# Shaping a minibinder for the nitrogen regulatory IIA protein

Our target is the nitrogen regulatory IIA component of the phosphotransferase system from Pseudomonadota, or possibly one domain of it: MDIVTLLSTDRIVCERELSSKKRAFEKLAALLSHEGHEDGFENEAVFNALIAREKLGSTALGNGIVLPHASLRVSYAKAALLLLDESIDMDTPDKKPVHLLLALIVPKGQAESYQPLLSELAIVLNRKGLAKSLLELGEPELILSYLSSLFEQKIAA

We start from this 86-residue minibinder: NSSSSFLRRLYRMLLTFEYADRMDDVGGDSEEMKEIKARIKAKMAALGFSSEEIDEFFANFDAAAAKKKKKDDDDDFDDDDFFDDD

Folding the sequences together gives this model.
């Protein structure tokens, strides 16, 4: 399973800044609600699910990277990527401000089947310099292409 | 070392997601959840988590469940505490 099949360019956003942790989760929920879901209801449901999961334990990977995720009554899994030129305080365990958020929603009952994908994402996202490289690309299409190339090399091995 | 610490945080994150998802799916007090809990305990032990770490893992779920019950009994409870600096 490959993260690029769960992303699309309209769910990749580069922002100069956001004002708070709440705004970051609101943005992620809006991105995940954009395609194929009932407007409004899905946005609030996604936001609440991401927050509920986060309250059980931080999804921070360290070094300014978080991997929010939740299960919901959705037909298929979706991912959204949010990159911030100016990092924000999200009260992460390592106390470093956040500049990369990759959120994933999956159908209820499927969390265990997505463990390999989440594990691979976490390992790749933890590589030094990846977040900076993505920010420097600055364009959703370039970012998606770069990620596709990176995961293609791993799959081909 | 930071690589070992990273992997432990990752596995804890993955198992939190699995347990929460199954609890929501099959019900937290079901007989099926007892078997799921035992399986997750076994996974954590195999990954090198101590018994204290495993106990803390499940205590976080018990604390979240207790907080949810208190919220349901208290109409004025506000989730905005999670976003103190908004």
């Amino acid at each position: 399973m490959d993260i690029v099949t769960l992303l699309s360019t309209d769910r990749i956003v580069c922002e100069r800044e956001l004002s708070s942790k709440k705004r970051a989760f609101e943005k992620l929920a809006a991105l995940l609600s954009h395609e194929g879901h009932e407007d409004g209801f899905e946005n609030e449901a996604v936001f609440n699910a991401l927050i509920a999961r986060e309250k059980l334990g931080s999804t921070a990977l360290g070094n300014g990277i978080v991997l929010p995720h939740a299960s919901l009554r959705v037909s298929y899994a979706k991912a959204a990527l949010l990159l911030l030129d100016e990092s924000i305080d999200m009260d992460t365990p390592d106390k470093k401000p956040v500049h990369l958020l990759l959120a994933l929603i999956v159908p209820k009952g499927q969390a265990e089947s997505y463990q390999p994908l989440l594990s691979e994402l976490a390992i790749v996202l933890n590589r030094k310099g990846l977040a900076k490289s993505l920010l420097e690309l600055g364009e959703p299409e370039l970012i998606l292409s770069y990620l596709s190339s990176l995961f293609e090399q791993k799959i081909a091995a | 070392n930071s690589s070992s610490s990273f992997l432990r945080r990752l596995y804890r994150m993955l198992l939190t997601f699995e347990y929460a998802d199954r609890m929501d799916d099959v019900g937290g007090d079901s007989e099926e959840m007892k078997e799921i809990k035992a399986r997750i305990k076994a996974k954590m032990a195999a990954l090198g988590f101590s018994s204290e770490e495993i106990d803390e893992f499940f205590a976080n779920f018990d604390a979240a469940a207790a907080k949810k019950k208190k919220k349901d009994d208290d109409d004025d409870f506000d989730d905005d505490d999670f976003f103190d600096d908004d």

The binder's first helix lies across a site that runs from the target's Arg53 and Leu61, over His69 and Ser71, to the Lys108 loop and the helical stretch from Ala111 to Asn126. The binder's second helix approaches target Glu112, its third passes Leu56, and its tail reaches toward Lys21 and Ile51.

Every structure and outcome here is computed, and none is measured. Each candidate carries several binder mutations, chosen by a script, and we compare it with the best design so far, which we call the reference.

## 1. E18Y/D24H/R39H

E18Y/D24H/R39H in the binder is predicted to leave binding about as it is. Binder Glu18 sits uncomfortably near the like charge of target Glu112, while hydrogen bonding to Gln115. Tyrosine removes both the repulsion and the bond, and still rests against Glu112. The histidines give up salt bridges to target Lys108 and Glu112, and binder Lys43 loses its bridge too.

Perhaps gains and losses cancel, or perhaps these ion pairs are worth little, as often happens where water competes for them. We keep the starting design.

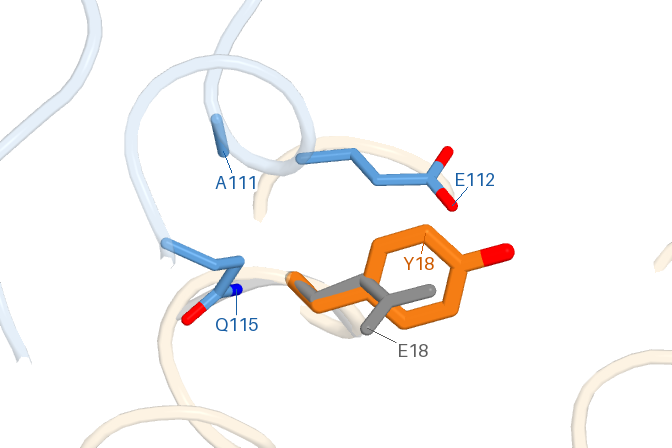
E18Y is shown with the old side chain in gray, the new one in orange, and target Ala111, Glu112 and Gln115 in blue. Here and below, any dashes link polar atoms that lie close in one sampled model; the text counts only contacts that most of the models share.

## 2. R9N/E18W/R39H

With the reference as the baseline, R9N/E18W/R39H keeps predicted affinity roughly level. Binder Arg9 donates a hydrogen bond to the backbone of target Leu61, and the shorter asparagine makes no lasting contact. Trp18 leans on target Glu112, which again loses its salt bridges. Meanwhile, binder Met13 and Asn60 pick up contacts with target Leu67 and Leu56, respectively. Position 18 seems to have room for even the largest ring, but the reference stands.

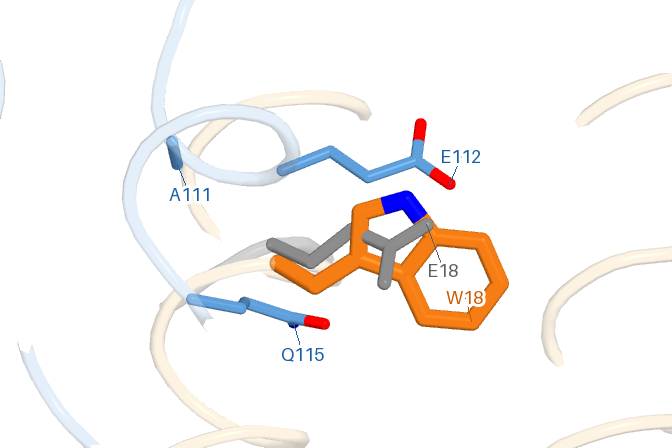
E18W appears beside target Ala111, Glu112 and Gln115.

## 3. F6Y/E18L/D24E

According to the structural model, F6Y/E18L/D24E leaves binding essentially unaffected. Binder Phe6, early in the first helix, nestles among target Leu61, Ala122, Ile123 and Asn126. Tyrosine hydrogen bonds to the Ala122 backbone but keeps its packing only with Asn126, so it trades nonpolar contact for a polar bond. Leu18 stays against target Glu112, and Glu24 preserves the bridge to target Lys108. Nothing is carried forward.

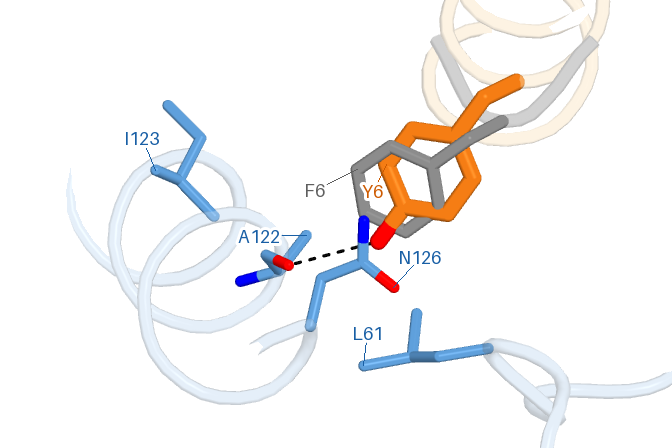
F6Y is drawn with target Leu61, Ala122, Ile123 and Asn126.

## 4. I36V/D81S/D86N

The predicted consequence of I36V/D81S/D86N is preserved binding. Binder positions 36, in the second helix, and 81, in the tail, have no stable contact with the target before or after. The terminal residue merely shifts from grazing target Ser20 and Lys22 to grazing Lys21. Binder Arg39 also lets go of target Glu112, another hint that this bridge is dispensable. The reference is unchanged.

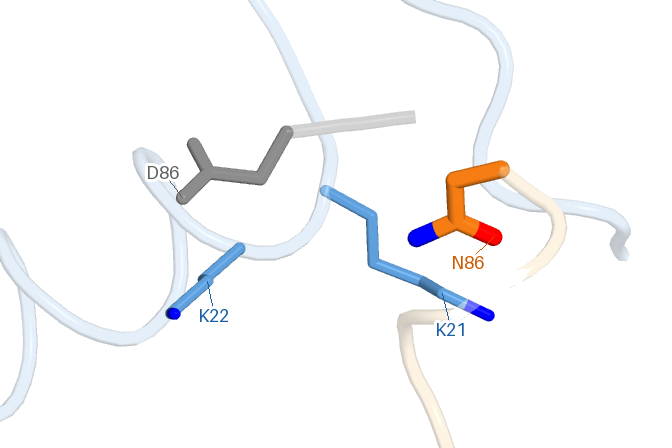
D86N is shown near target Lys21 and Lys22, with the old binder superimposed on the new pose.

## 5. F6L/D21S/F61Y

F6L/D21S/F61Y in the binder is predicted to weaken binding severely. Binder Asp21 hydrogen bonds to target Ser71 and to the backbone of Gly109, Gln110 and Ala111. A carboxylate suits such a loop, since it can accept bonds from several backbone amides at once. Serine is shorter and uncharged, and that whole network disappears.

Leu6 keeps target Leu61 and Asn126 but loses Ala122 and Ile123, while Tyr61 still packs against target Leu56. Binder Glu18 and Arg39 lose contacts as well. I suspect positions 21 and 6, though we cannot divide the blame. We discard the candidate.

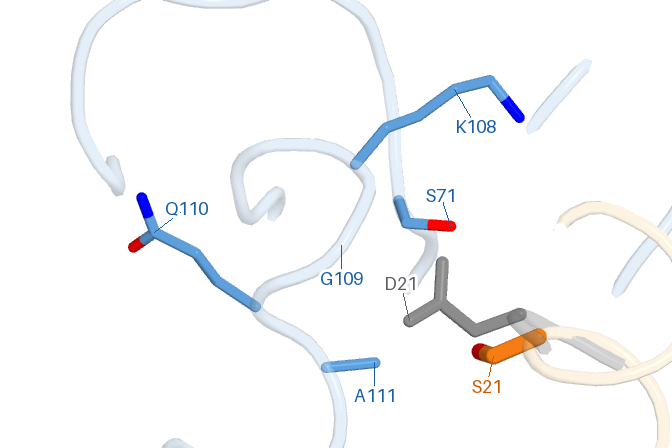
D21S faces target Ser71 and the stretch from Lys108 to Ala111.

## 6. F61L/F82L/F83L

Against the reference, F61L/F82L/F83L holds predicted affinity near baseline. The binder's tail phenylalanines, Phe82 and Phe83, cover a broad target patch that includes Lys21, Phe25, Phe47 and Ile51. As leucines, they retain little beyond the contact of Leu82 with Ile51. In the third helix, binder Leu61 only brushes target Leu56, though Ala64 now packs there, and binder Leu14 gains target Ser119.

So a lot of contact vanishes at little apparent cost, which suggests the tail's packing matters less than it looks. We stay with the reference.

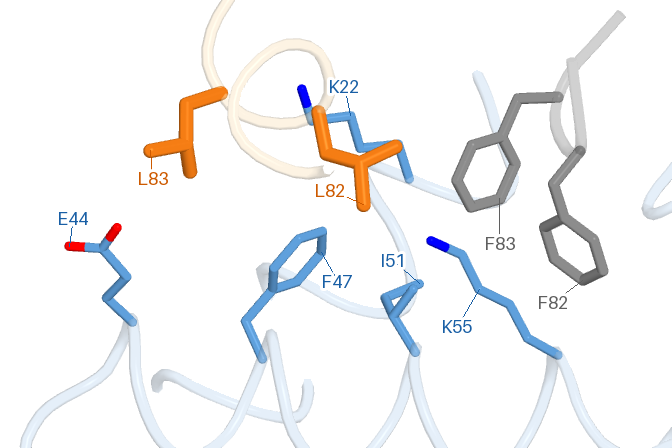
F82L and F83L are drawn with target Lys22, Glu44, Phe47, Ile51 and Lys55, with the old binder overlaid on the new pose.

## 7. D21E/R39Q/D86N

In the structural model, D21E/R39Q/D86N has little effect on binding. Binder Glu21 keeps the carboxylate and still bonds to target Ser71, Gly109 and Ala111, missing only Gln110. Gln39 drops the bridge to target Glu112, and Asn86 has no lasting partner. The target's loop appears to accept a longer acid, but the reference stays.

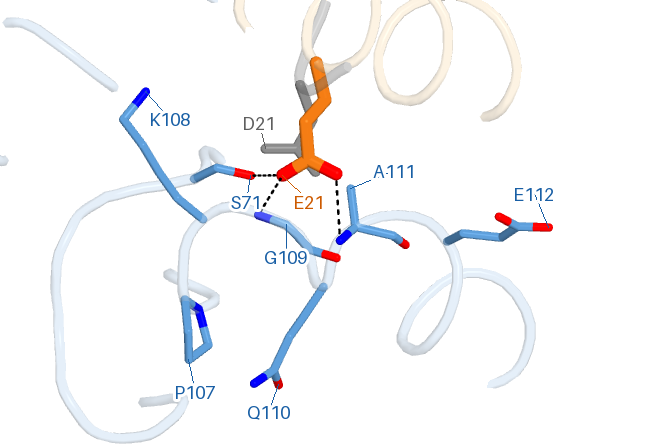
D21E sits beside target Ser71 and the stretch from Pro107 to Glu112.

## 8. L14Y/E18F/D86N

The computed consequence of L14Y/E18F/D86N is binding much as before. Binder Leu14, midway along the first helix, packs against target Gln115 and Leu118. Tyrosine keeps both and reaches Glu112, but the backbone hydrogen bond to Gln115 goes. Phe18 also lies on target Glu112, and Asn86 is free. Elsewhere, binder Phe6 slips off target Leu61. Extra aromatic bulk seems tolerated here without being rewarded, and we adopt none of it.

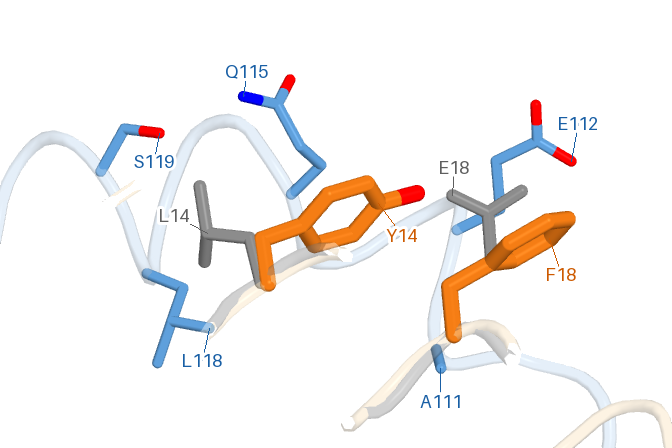
L14Y and E18F appear with target Ala111, Glu112, Gln115, Leu118 and Ser119.

## 9. R9A/R39E/D86N

R9A/R39E/D86N in the binder is expected to leave binding about where it is. Ala9 cannot make the side-chain bond to target Leu61, and binder Phe6 loses that leucine too. Glu39 reverses a charge that paired with target Glu112 and now has no steady partner, nor does Asn86. Neither arginine looks essential. The reference remains.

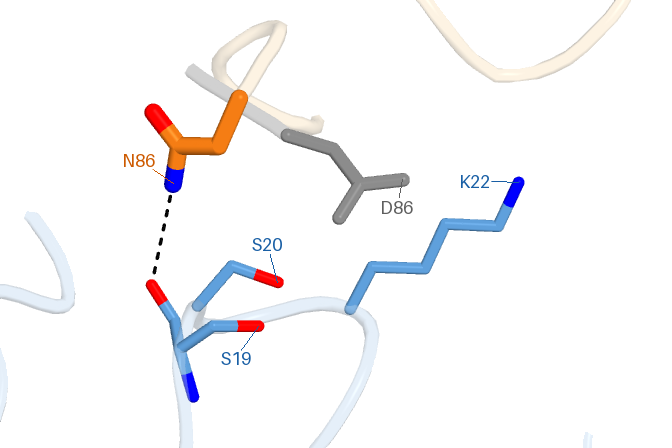
D86N is shown next to target Ser19, Ser20 and Lys22.

## 10. R39E/F61V/A64G

Taking the reference as the baseline, R39E/F61V/A64G keeps predicted affinity about the same. Glu39 again forfeits the salt bridge. In the binder's third helix, Val61 only skims target Leu56, where phenylalanine packs properly, and glycine at 64 is as marginal a contact as alanine. Binder Lys68 comes to rest on target Ala52, which may compensate. We keep the reference.

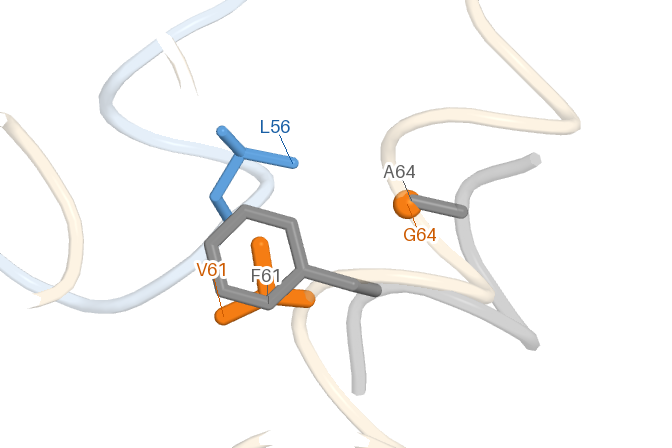
F61V and A64G are drawn with target Leu56.

## 11. F6Y/D21E/D86R

According to the model, F6Y/D21E/D86R decreases binding. Binder Tyr6 bonds to the backbone of target Ala122 and packs on most of the original patch, except Ile123. Glu21 maintains the full hydrogen-bond network. Arg86 loses a faint touch on target Ser20 and Lys22, and binder Asp24 loses its bridge to target Lys108.

F6Y, D21E and the loss of that bridge have each appeared in neutral candidates, so the contacts do not explain this drop well. We set the candidate aside.

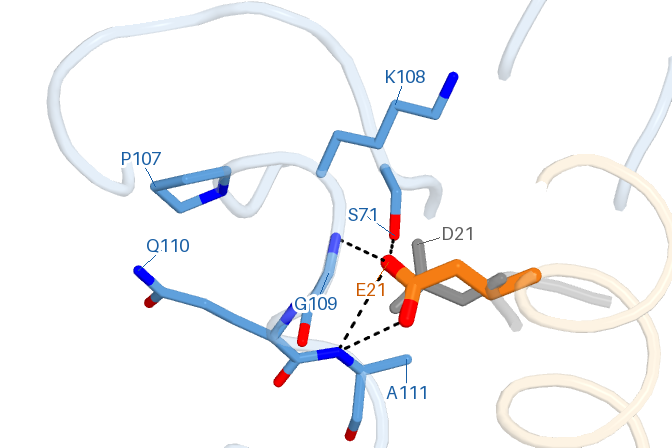
D21E is shown with target Ser71 and the stretch from Pro107 to Ala111.

## 12. K68L/D78P/F83M

The predicted consequence of K68L/D78P/F83M is strengthened binding. In the reference, Lys68 of the binder's third helix has no firm contact. Leucine there packs against target Ala52, Lys55 and Leu56, and binder Ala64 settles onto Leu56 too. In the tail, Pro78 just grazes target Lys55, Met83 keeps only Lys22 from the phenylalanine's patch, and Phe82 loses some packing.

The leucine is a plausible source of the gain, since it covers nonpolar surface and removes a positive charge near a target lysine, but no candidate isolates it. All three mutations enter the new reference.

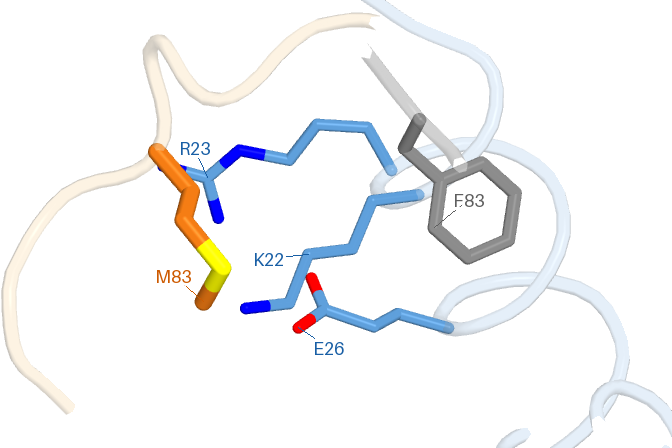
F83M appears near target Lys22, Arg23 and Glu26, with the old binder superimposed on the new pose.

## 13. S2P/D21E/A64G

S2P/D21E/A64G in the binder is predicted to strengthen binding. Ser2, in the binder's opening loop, makes no stable contact, whereas proline lays its nonpolar ring on target Ile123, extending the patch that Phe6 occupies. Glu21 reproduces the aspartate's hydrogen bonds, Gly64 loosens the contact with target Leu56, and binder Met13 gains target Leu67.

Since D21E and A64G have appeared before without a gain, I would point tentatively to the proline. This candidate becomes the reference, with all three mutations.

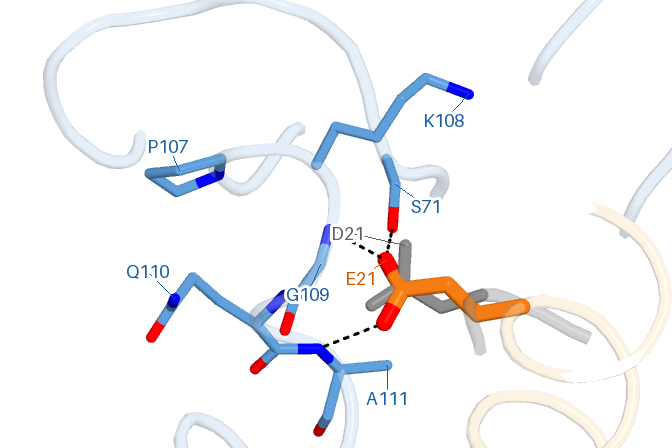
D21E is drawn against target Ser71 and residues Pro107 through Ala111.

## 14. L15E/F17Y/F61G

Compared with this reference, L15E/F17Y/F61G lowers predicted affinity sharply. Binder Phe17 sits in a pocket formed by target His69, Ala70, Ser71, Val106, Ala111 and Leu118. Tyrosine gains a hydrogen bond to Ser71 but loses its packing on that residue and Val106. Glu15 gives up a light touch on target Gln115, and Gly61 abandons target Leu56. Binder Leu68 and Phe82 also lose some packing.

The pocket may have little room for a hydroxyl, and a second glycine may destabilize the binder's third helix. Either could contribute, and we keep the reference.

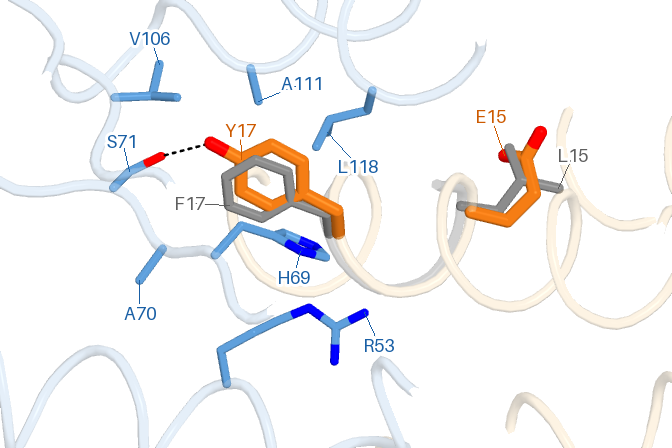
F17Y and L15E are shown with target Arg53, His69, Ala70, Ser71, Val106, Ala111 and Leu118.

## 15. F6L/E18M/D84Q

The structural model has F6L/E18M/D84Q decreasing binding. Binder Leu6 retains only target Asn126, losing Leu61, Ala122 and Ile123. Met18 packs on target Glu112 and Gln115 without the hydrogen bond, and Gln84 loses a faint contact with target Lys22. Binder Phe17, Glu21 and Lys43 each shed a contact too.

Position 18 has tolerated varied replacements, while both candidates with F6L fare poorly, so leucine is probably too small for this patch. The reference holds.

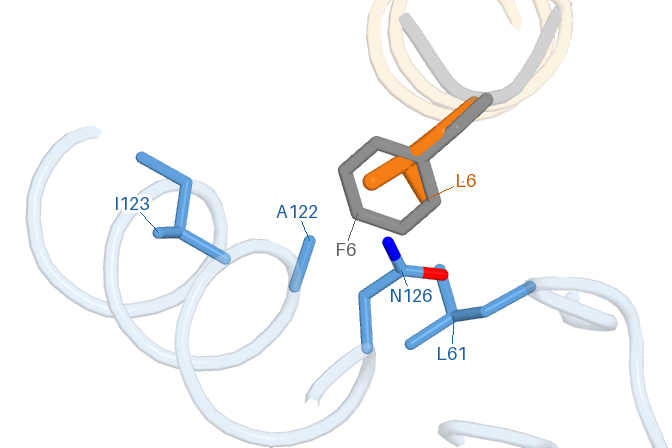
F6L is drawn with target Leu61, Ala122, Ile123 and Asn126.

## The resulting design

The best design is candidate 13, which carries S2P/D21E/A64G/K68L/D78P/F83M. Its interface is confidently modelled, and it is predicted to bind far better than the starting design.

Here is its sequence: NPSSSFLRRLYRMLLTFEYAERMDDVGGDSEEMKEIKARIKAKMAALGFSSEEIDEFFANFDAGAAKLKKKDDDDDFPDDDFMDDD

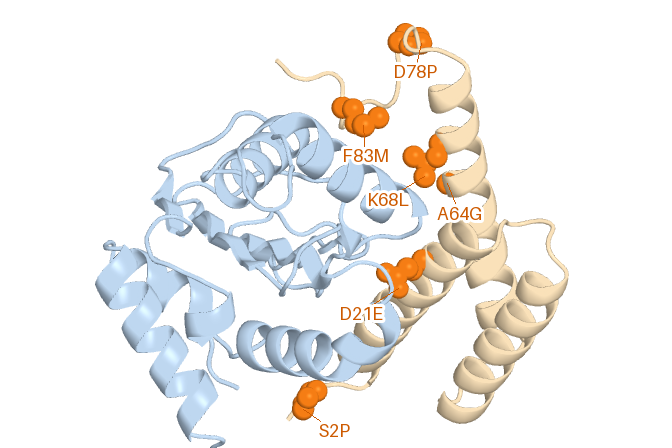
The whole final complex has the target in pale blue, the binder in pale orange, and side chains that differ from the start as orange spheres.

## What this target wants

The predictions favor an interface carried by the binder's first helix. They favor an aromatic ring at position 6, preferably phenylalanine, beside target Ala122 and Ile123. They also favor phenylalanine at 17, in the pocket by target Val106, and an acid of either length at 21, facing the target's Gly109 to Ala111 backbone. Binder Leu10, Met13 and Thr16 pack between these anchors, although they are never varied.

The predicted gains come with new nonpolar contacts at the edges: binder Pro2 on target Ile123, and binder Leu68 on target Ala52, Lys55 and Leu56. Binder positions 9, 18, 24 and 39 and much of the tail look permissive, so their polar contacts and aromatic packing seem a low priority.

Remembering that no mutation is tested alone, the predictions argue against leucine at binder position 6 and serine at 21, and call for caution with tyrosine at 17 and glycine at 61.